# Designing a minibinder against a helix-hairpin-helix protein

The target is a helix-hairpin-helix DNA-binding motif class 1 domain-containing protein from Gammaproteobacteria.

Target sequence: MVKLLKRMLFLVSLLGSGLLFAEPVNVNTADAAQIAIALDGIGMTKAEEIVRYRETHGPFLSTDDLLKVKGIGEKTVEKNRENIEFQHDPGPQ

Starting binder: SPPNVIPDDIINEFENLFDNLLIGITTPGPARRKAIAGALKPLDIIENFIEKRRDELDEREGEDDEEEERELEAAELLVALAKAILAVLRALA

The two are predicted to dock like this:
């Protein structure tokens, strides 16, 4: 573990202050890789399920819709709430 | 060194992840894009391990190994930092 922590500190030092803030991710437009990178506790496997769900069921309108995706529970949604956007909807009809 | 809570195969996935991060940081252009893509599988494997181990610790209730908890927290930190680095690299790519 200590060796990995030292390697990470070195990698961070190479980037300097570029690690200031992550921007919110739009779960209706982002690809699986972007979702996996942006959201805590969501790797490629869960991110691919998110993309598959929106392709088959239409866009997510709220965090409640995200809870319907396999492997995504309230704890995961709550810790990412401020980093999730849904606003690619062309408006209600 | 003391026994690691994190299995050797997970340590190897961290090494693979960090090798890709280093390439992505130091080598712009197609190599950066390839390194970002190459980081995703190790990262997913590590995150799935962390989730499973966290669930196992919760189920064991009662006594916790402080070292096991500490090692898992360090792994979670390394994943968060790796994702922050990947977000920067993706923006530069």
């Amino acid at each position: 573990m200590v060796k990995l922590l030292k390697r990470m500190l070195f990698l961070v030092s190479l980037l300097g202050s570029g690690l200031l803030f992550a921007e919110p991710v739009n779960v209706n437009t982002a690809d699986a890789a972007q979702i996996a990178i942006a959201l805590d506790g969501i790797g490629m496997t869960k991110a691919e399920e998110i993309v598959r769900y929106r392709e088959t069921h239409g866009p997510f309108l709220s965090t409640d819709d995200l809870l319907k995706v396999k492997g995504i529970g309230e704890k995961t949604v709550e810790k990412n709430r401020e980093n999730i956007e849904f606003q690619h909807d062309p408006g209600p009809q | 060194s003391p026994p690691n809570v994190i299995p050797d195969d997970i340590i190897n996935e961290f090494e693979n992840l960090f090798d890709n991060l280093l390439i992505g940081i130091t080598t712009p252009g197609p190599a950066r894009r390839k390194a970002i893509a190459g980081a995703l599988k190790p990262l997913d494997i590590i995150e799935n391990f962390i989730e499973k181990r966290r669930d196992e610790l919760d189920e064991r209730e009662g006594e916790d190994d402080e070292e096991e908890e500490r090692e898992l927290e360090a792994a979670e930190l390394l994943v968060a930092l790796a994702k922050a680095i990947l977000a920067v690299l993706r923006a530069l790519a």

Every structure and effect described here is computed rather than measured, and comes from comparing predicted interfaces.

## The target's loop around I42

The first mutant is D44Q+K83Y. In binder helix 2, D44 lies against target G43 and M44, hydrogen bonding to the backbone of M44 and T45 and to the T45 side chain. In helix 3, K83 touches target I37 and hydrogen bonds to the backbone of A36, L39 and I42. Binding-wise, the variant is predicted to be impaired, and the starting design remains the running best. The complex cannot be modelled with confidence, so there are no new contacts to read. Both mutations replace residues that grip the target's backbone, and either could be responsible.

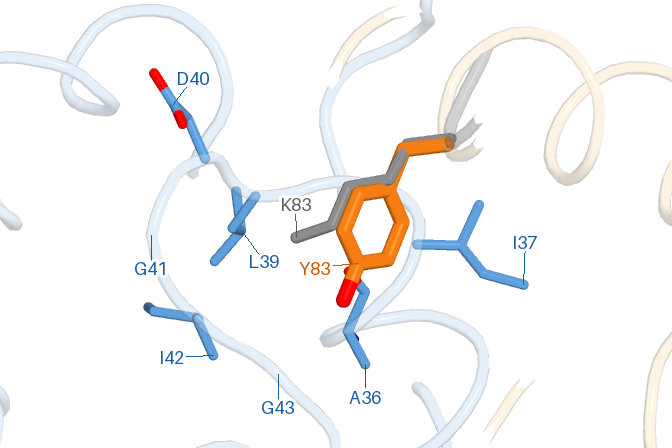
K83Y laid onto the earlier pose near target A36, I37, L39 and I42, with the old side chain gray, the new one orange and target residues blue. Each close-up shows one of several predicted models, with close polar atoms joined by dashes; the description keeps to bonds found in a majority of the models.

K83L changes that same backbone-binding lysine alone. With K83L, the predicted affinity for the target falls, and the mutation is dropped. The leucine finds no lasting contact and the binder shifts: its V88 reaches target L15, but its L40 loses target A33, I37 and M44. Lysine's ammonium group can donate hydrogen bonds to backbone carbonyls and leucine cannot, so K83 probably holds this side of the binder in place.

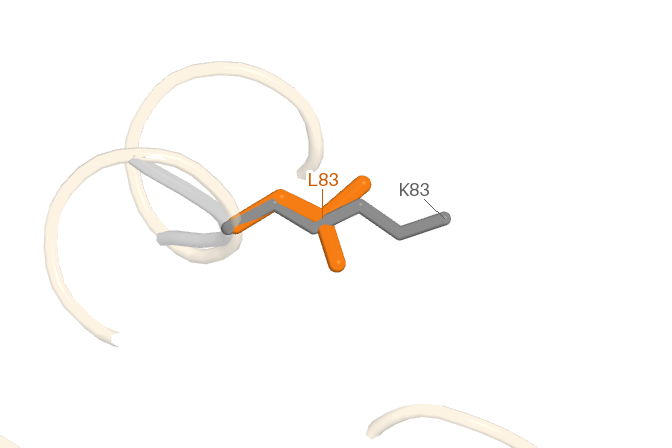
K83L, with the old binder laid onto the new pose and no target residue close enough to be drawn.

## Contacts along helices 2 and 3

L81A+L92N alters binder helix 3, where L81 rests against target M8 and L92 has no consistent target contact. The prediction is that the pair weakens binding, so it is set aside. No reliable binding arrangement emerges. Alanine may leave a gap beside M8, or the polar asparagine may disturb the binder's own packing.

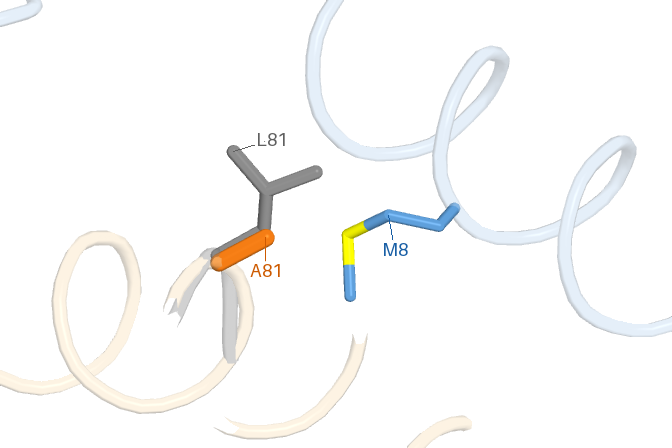
L81A beside target M8.

D44V+E51W+L86V replaces the binder's hydrogen-bonding D44, its E51, which forms a salt bridge with target K46, and its L86, which touches target I37. Predicted binding is worse than that of the running best, which is retained. Again the model cannot place the binder confidently. Valine and tryptophan cannot supply the lost carboxylates, and the shorter side chain at 86 may not reach I37, but these effects cannot be separated.

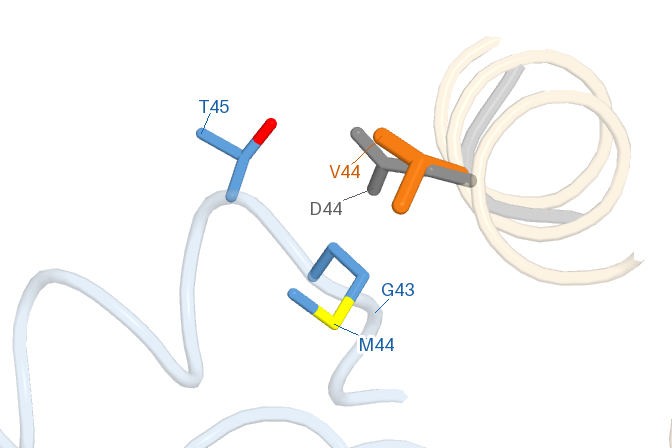
D44V laid onto the earlier pose beside target G43, M44 and T45.

A82V enlarges a helix 3 alanine that only grazes target M8. Binding-wise, the variant is predicted to be essentially unchanged, and A82 stays. Valine makes the same marginal contact, which suggests that its extra carbons cover little new target surface.

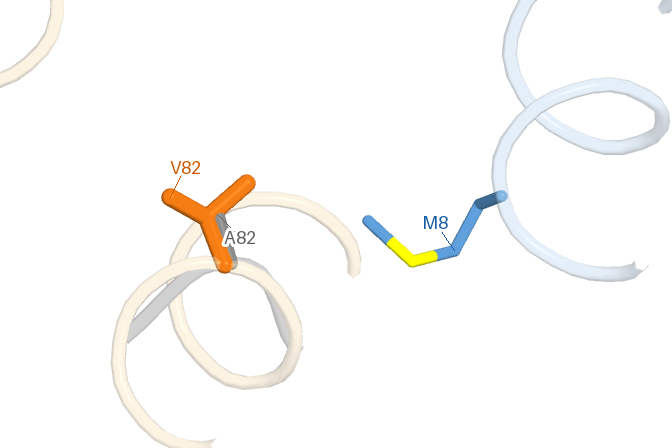
A82V next to target M8.

D58E+L78I makes two conservative swaps. Binder D58, in helix 2, has no regular target partner, while L78, in helix 3, sits against target L4, L5 and M8. With D58E+L78I, the computed affinity rises, and this mutant becomes the running best. E58 forms a salt bridge with target K75, and I78 keeps the leucine's contacts. Binder L81 also reaches target V12, and binder I85 reaches target L11. The charge pair or a closer seating of helix 3 could explain the gain.

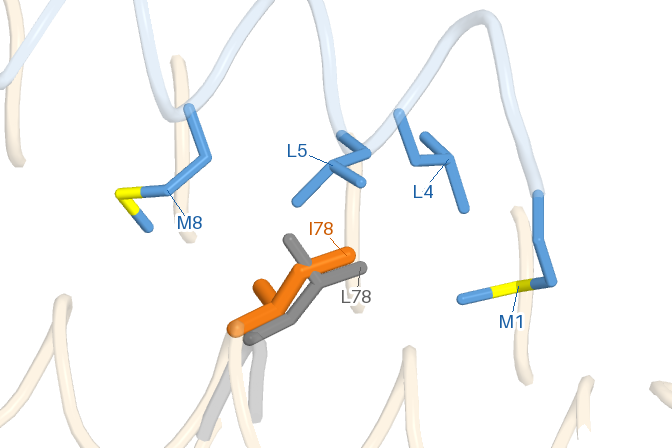
L78I among target M1, L4, L5 and M8.

E47I changes a helix 2 glutamate that hydrogen bonds to the backbone of target G41 but lies close to the like charge of target D40. The model suggests that E47I strengthens binding, and it is carried forward. Isoleucine nestles against target G41 and I42. Relieving the repulsion and adding nonpolar contact apparently outweigh the lost hydrogen bond. Since nothing else is mutated, the credit belongs to this position.

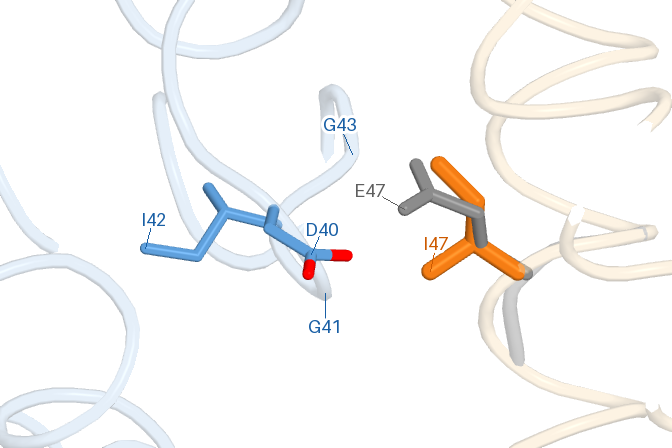
E47I beside target D40, G41, I42 and G43.

## The target's first helix, the loop after it, and K75

L22E+P42N+A91R changes one residue in each binder helix. L22 touches target L11, P42 has no persistent target contact, and A91 just brushes target L20. Predicted binding is better than that of the running best, and all three mutations are carried forward.

E22 still touches L11 and adds a salt bridge to target R7. R91 lies along L20 and pairs with target E23, while N42 remains without a partner. Elsewhere, binder T26 gains target L14 and binder V88 gains L15, although the binder's I6, I78 and I85 lose target M1, M8 and L11, respectively. Long charged side chains can lay their carbon stems on a hydrophobic patch while their tips meet opposite charges. That plausibly helps here, though no mutation is tested alone.

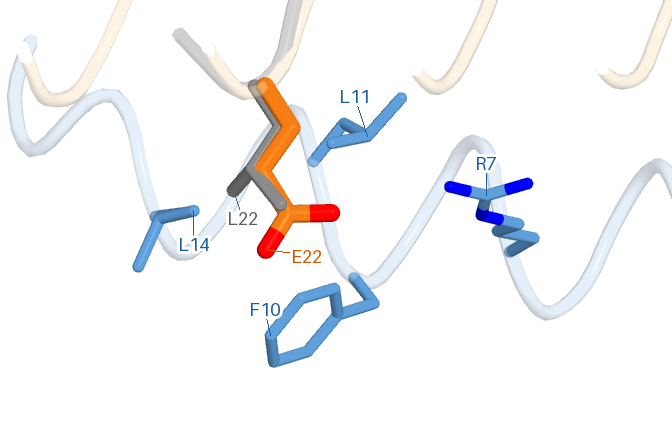
L22E near target R7, F10, L11 and L14.

V88I adds one carbon to a helix 3 valine that contacts target L15, L19 and L20. Binding-wise, the variant is predicted to be impaired, so valine stays. I88 keeps L15 and L20 but loses L19. Binder I85 gains target L15, but binder T26, L81 and A84 lose target L14, F21 and L19, respectively. The site seems to fit valine closely, with extra bulk displacing the neighbouring contacts.

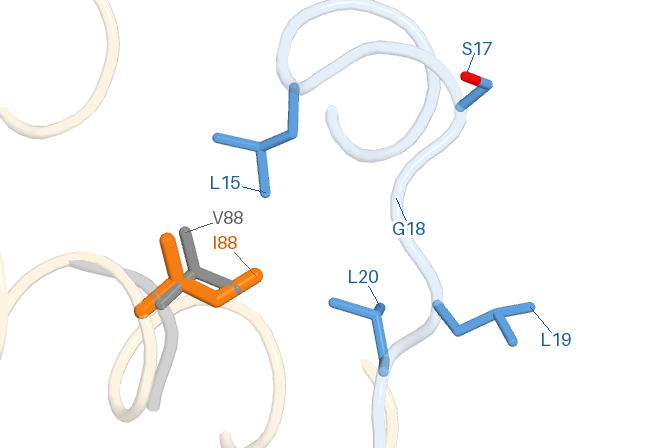
V88I against target L15, L19 and L20.

E58D shortens the binder glutamate paired with target K75, restoring the starting residue. With E58D, the predicted affinity stays about where it was, and E58 is kept. Aspartate now forms the salt bridge too, so either acid appears adequate in this setting. The longer side chain is therefore a doubtful explanation for the earlier gain from D58E+L78I.

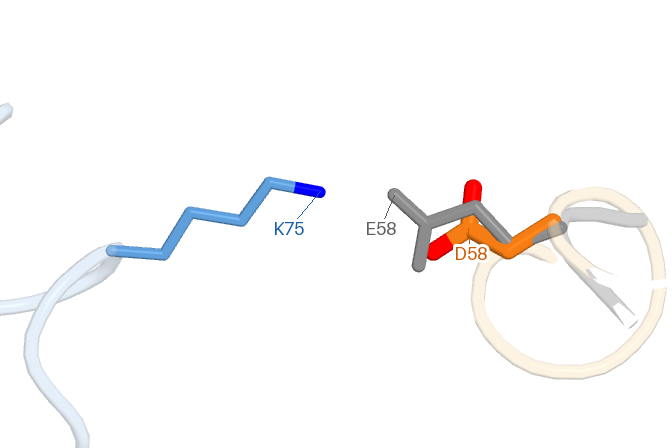
E58D facing target K75.

## Edges of the interface

E22L+K34R+I47E restores two starting residues and changes another in helix 2. Binder E22 contacts target R7 and L11, K34 has no stable target contact, and I47 lies against target G41 and I42. The combination is expected to weaken binding and is not kept. L22 touches L11 but has no salt bridge, R34 finds no partner, and E47 regains its hydrogen bond to G41 along with its proximity to target D40. The binder gains contacts at target M1 and L5 but loses others at L14 and F21. The return of the like charges probably contributes, given the result for E47I alone.

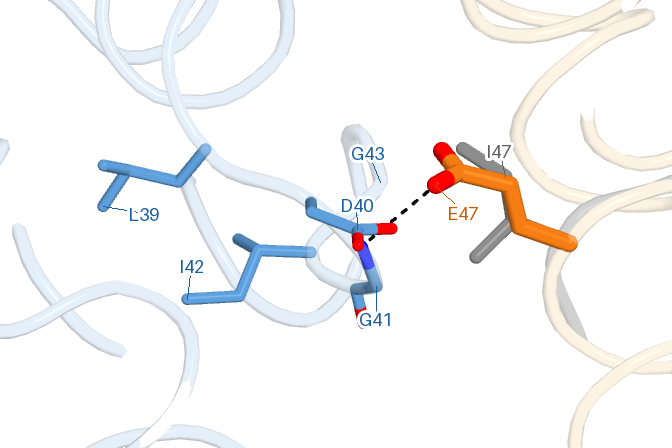
I47E beside target D40, G41 and I42.

A87L enlarges a helix 3 alanine that touches target L20. Predicted binding is on par with that of the running best, which keeps A87. Leucine reaches target F21, A22 and I37 as well as L20, while binder L81 loses F21. The gains and the loss may offset each other: touching more residues need not make a better interface.

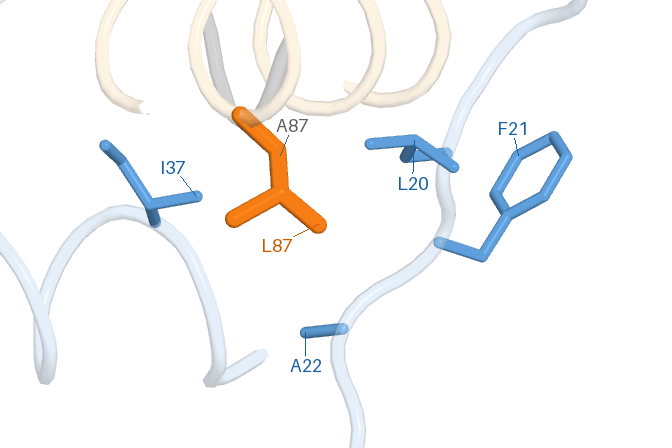
A87L among target L20, F21, A22 and I37.

## Packing along the target's first helix and around I37

E22A+A74Y+I78A changes binder residues that all face the target's N-terminal stretch. E22 meets target R7 and L11, A74 meets M1, and I78 meets L4 and L5. Binding-wise, the variant is predicted to be impaired and is discarded. Y74 reaches target V2 as well as M1, but binder A22 only skims L11, and A78 only skims L5 and M8. Target R7 loses its salt bridges to both binder 22 and D19. Other contacts appear at target M1 and M8 and disappear at L14 and F21. The added bulk at the tip of the target chain seemingly cannot repay what the alanines give up.

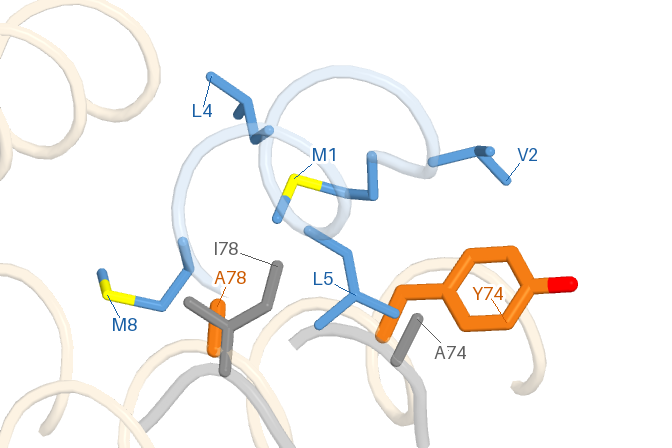
I78A and A74Y near target M1, V2, L4, L5 and M8.

F14L+L40P+E58T replaces binder F14, which touches target L4, binder L40, which lies across target A33, I37 and M44, and binder E58, the partner of target K75. With these mutations, the computed affinity falls sharply, and the running best stands. The model yields no trustworthy complex. Proline is a natural suspect, because it lacks the backbone NH that helix 2 needs and also removes a well-placed leucine, but the other mutations may contribute.

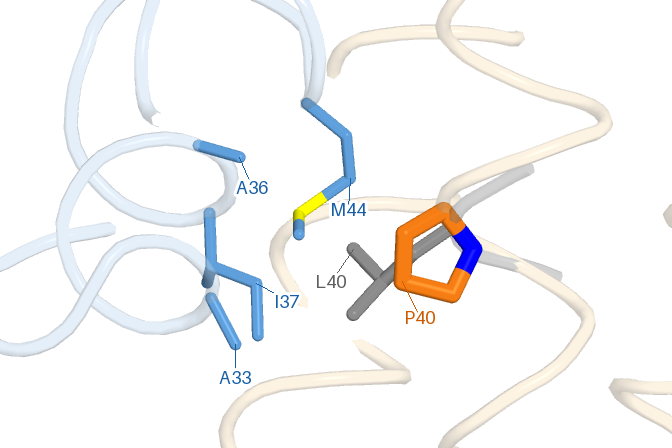
L40P laid onto the earlier pose near target A33, A36, I37 and M44.

I25E+L81V changes helix 1 residue I25, which contacts target L11, L14 and L15, and helix 3 residue L81, which contacts target M8 and F21. The prediction is that the pair leaves binding about unchanged, and neither mutation is adopted. E25 still touches L11 and L15, presumably through its carbon stem, and V81 keeps M8. Binder T26 and I85 lose target L14 and M8, while binder I6, E15 and I78 gain contacts with target M1, R7 and M8, respectively. These exchanges may roughly balance.

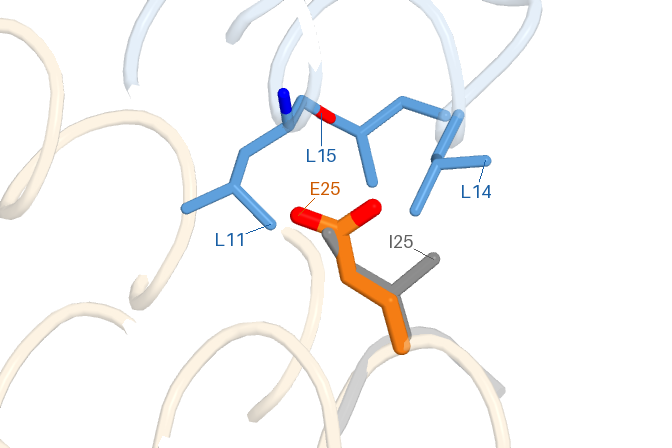
I25E beside target L11, L14 and L15.

I25A trims that same isoleucine, which spans target L11, L14 and L15, to a methyl group. Predicted binding is worse than that of the running best, so I25 stays. Alanine makes only glancing contact with L15, and binder T26 loses L14, although binder I85 picks up L15. Since glutamate is tolerated alongside L81V, position 25 seems to need enough length to reach the leucines more than it needs a wholly nonpolar side chain.

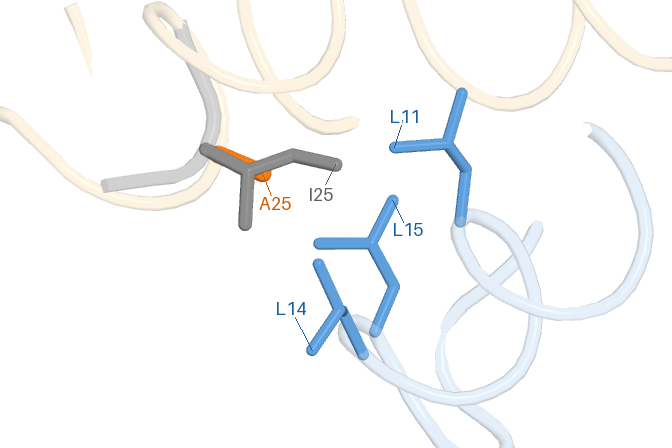
I25A facing target L11, L14 and L15.

D19A+I25G+A82G removes the binder aspartate paired with target R7, the isoleucine on the target's leucine patch, and the alanine at the fringe of target M8. Binding-wise, the variant is predicted to be severely impaired and is not kept. No dependable model of the complex results. Losing the side chain at 25 fits the I25A result, but the missing salt bridge and the tendency of glycines to loosen helices could also contribute.

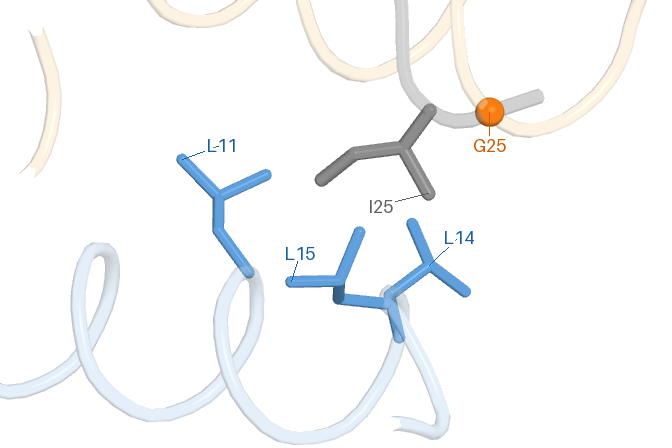
I25G laid onto the earlier pose beside target L11, L14 and L15.

## What the target wants from a binder

The best design overall carries L22E+P42N+E47I+D58E+L78I+A91R. Its interface is modelled with confidence, and it is predicted to bind far better than the starting design.

Final binder: SPPNVIPDDIINEFENLFDNLEIGITTPGPARRKAIAGALKNLDIIINFIEKRRDELEEREGEDDEEEERELEAAELIVALAKAILAVLRRLA

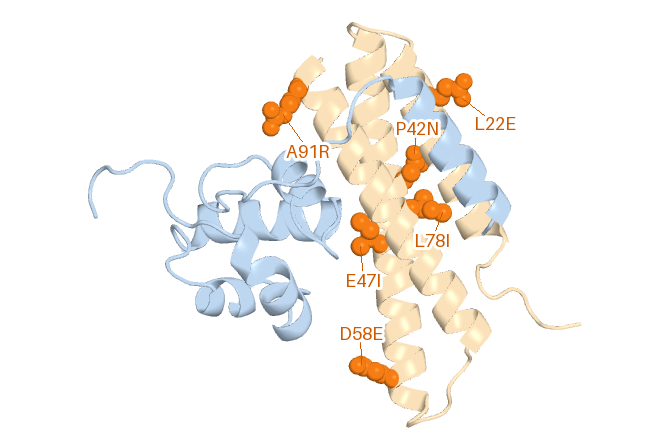
The whole final complex, with the target pale blue, the binder pale orange and the side chains that differ from the start shown as orange spheres.

The predictions favor nonpolar cover for the target's first helix and the loop after it, from L4 to F21. Binder F14, F18, L21, I25, I78, L81, I85 and V88 supply much of it. Position 25 needs reach, and position 88 does better with valine than isoleucine. Extra bulk at 82 or 87 brings no predicted benefit.

Around target A33 to T45, the predictions favor lysine at binder 83 for backbone hydrogen bonds and a nonpolar isoleucine at 47. Binder L40 and L86 cover target I37, and D44 bonds to target M44 and T45. These three are mutated only in combinations, so their individual importance is less certain.

The favored design also pairs charges: binder D19 and E22 with target R7, E51 with K46, either acid at 58 with K75, R90 with D31, and R91 with E23. The predictions argue against an acid beside target D40, a leucine in place of binder K83, and side chains too short to reach the hydrophobic helix. On evidence from combined mutations only, they also discourage putting proline or glycine at contact positions in the binder's helices.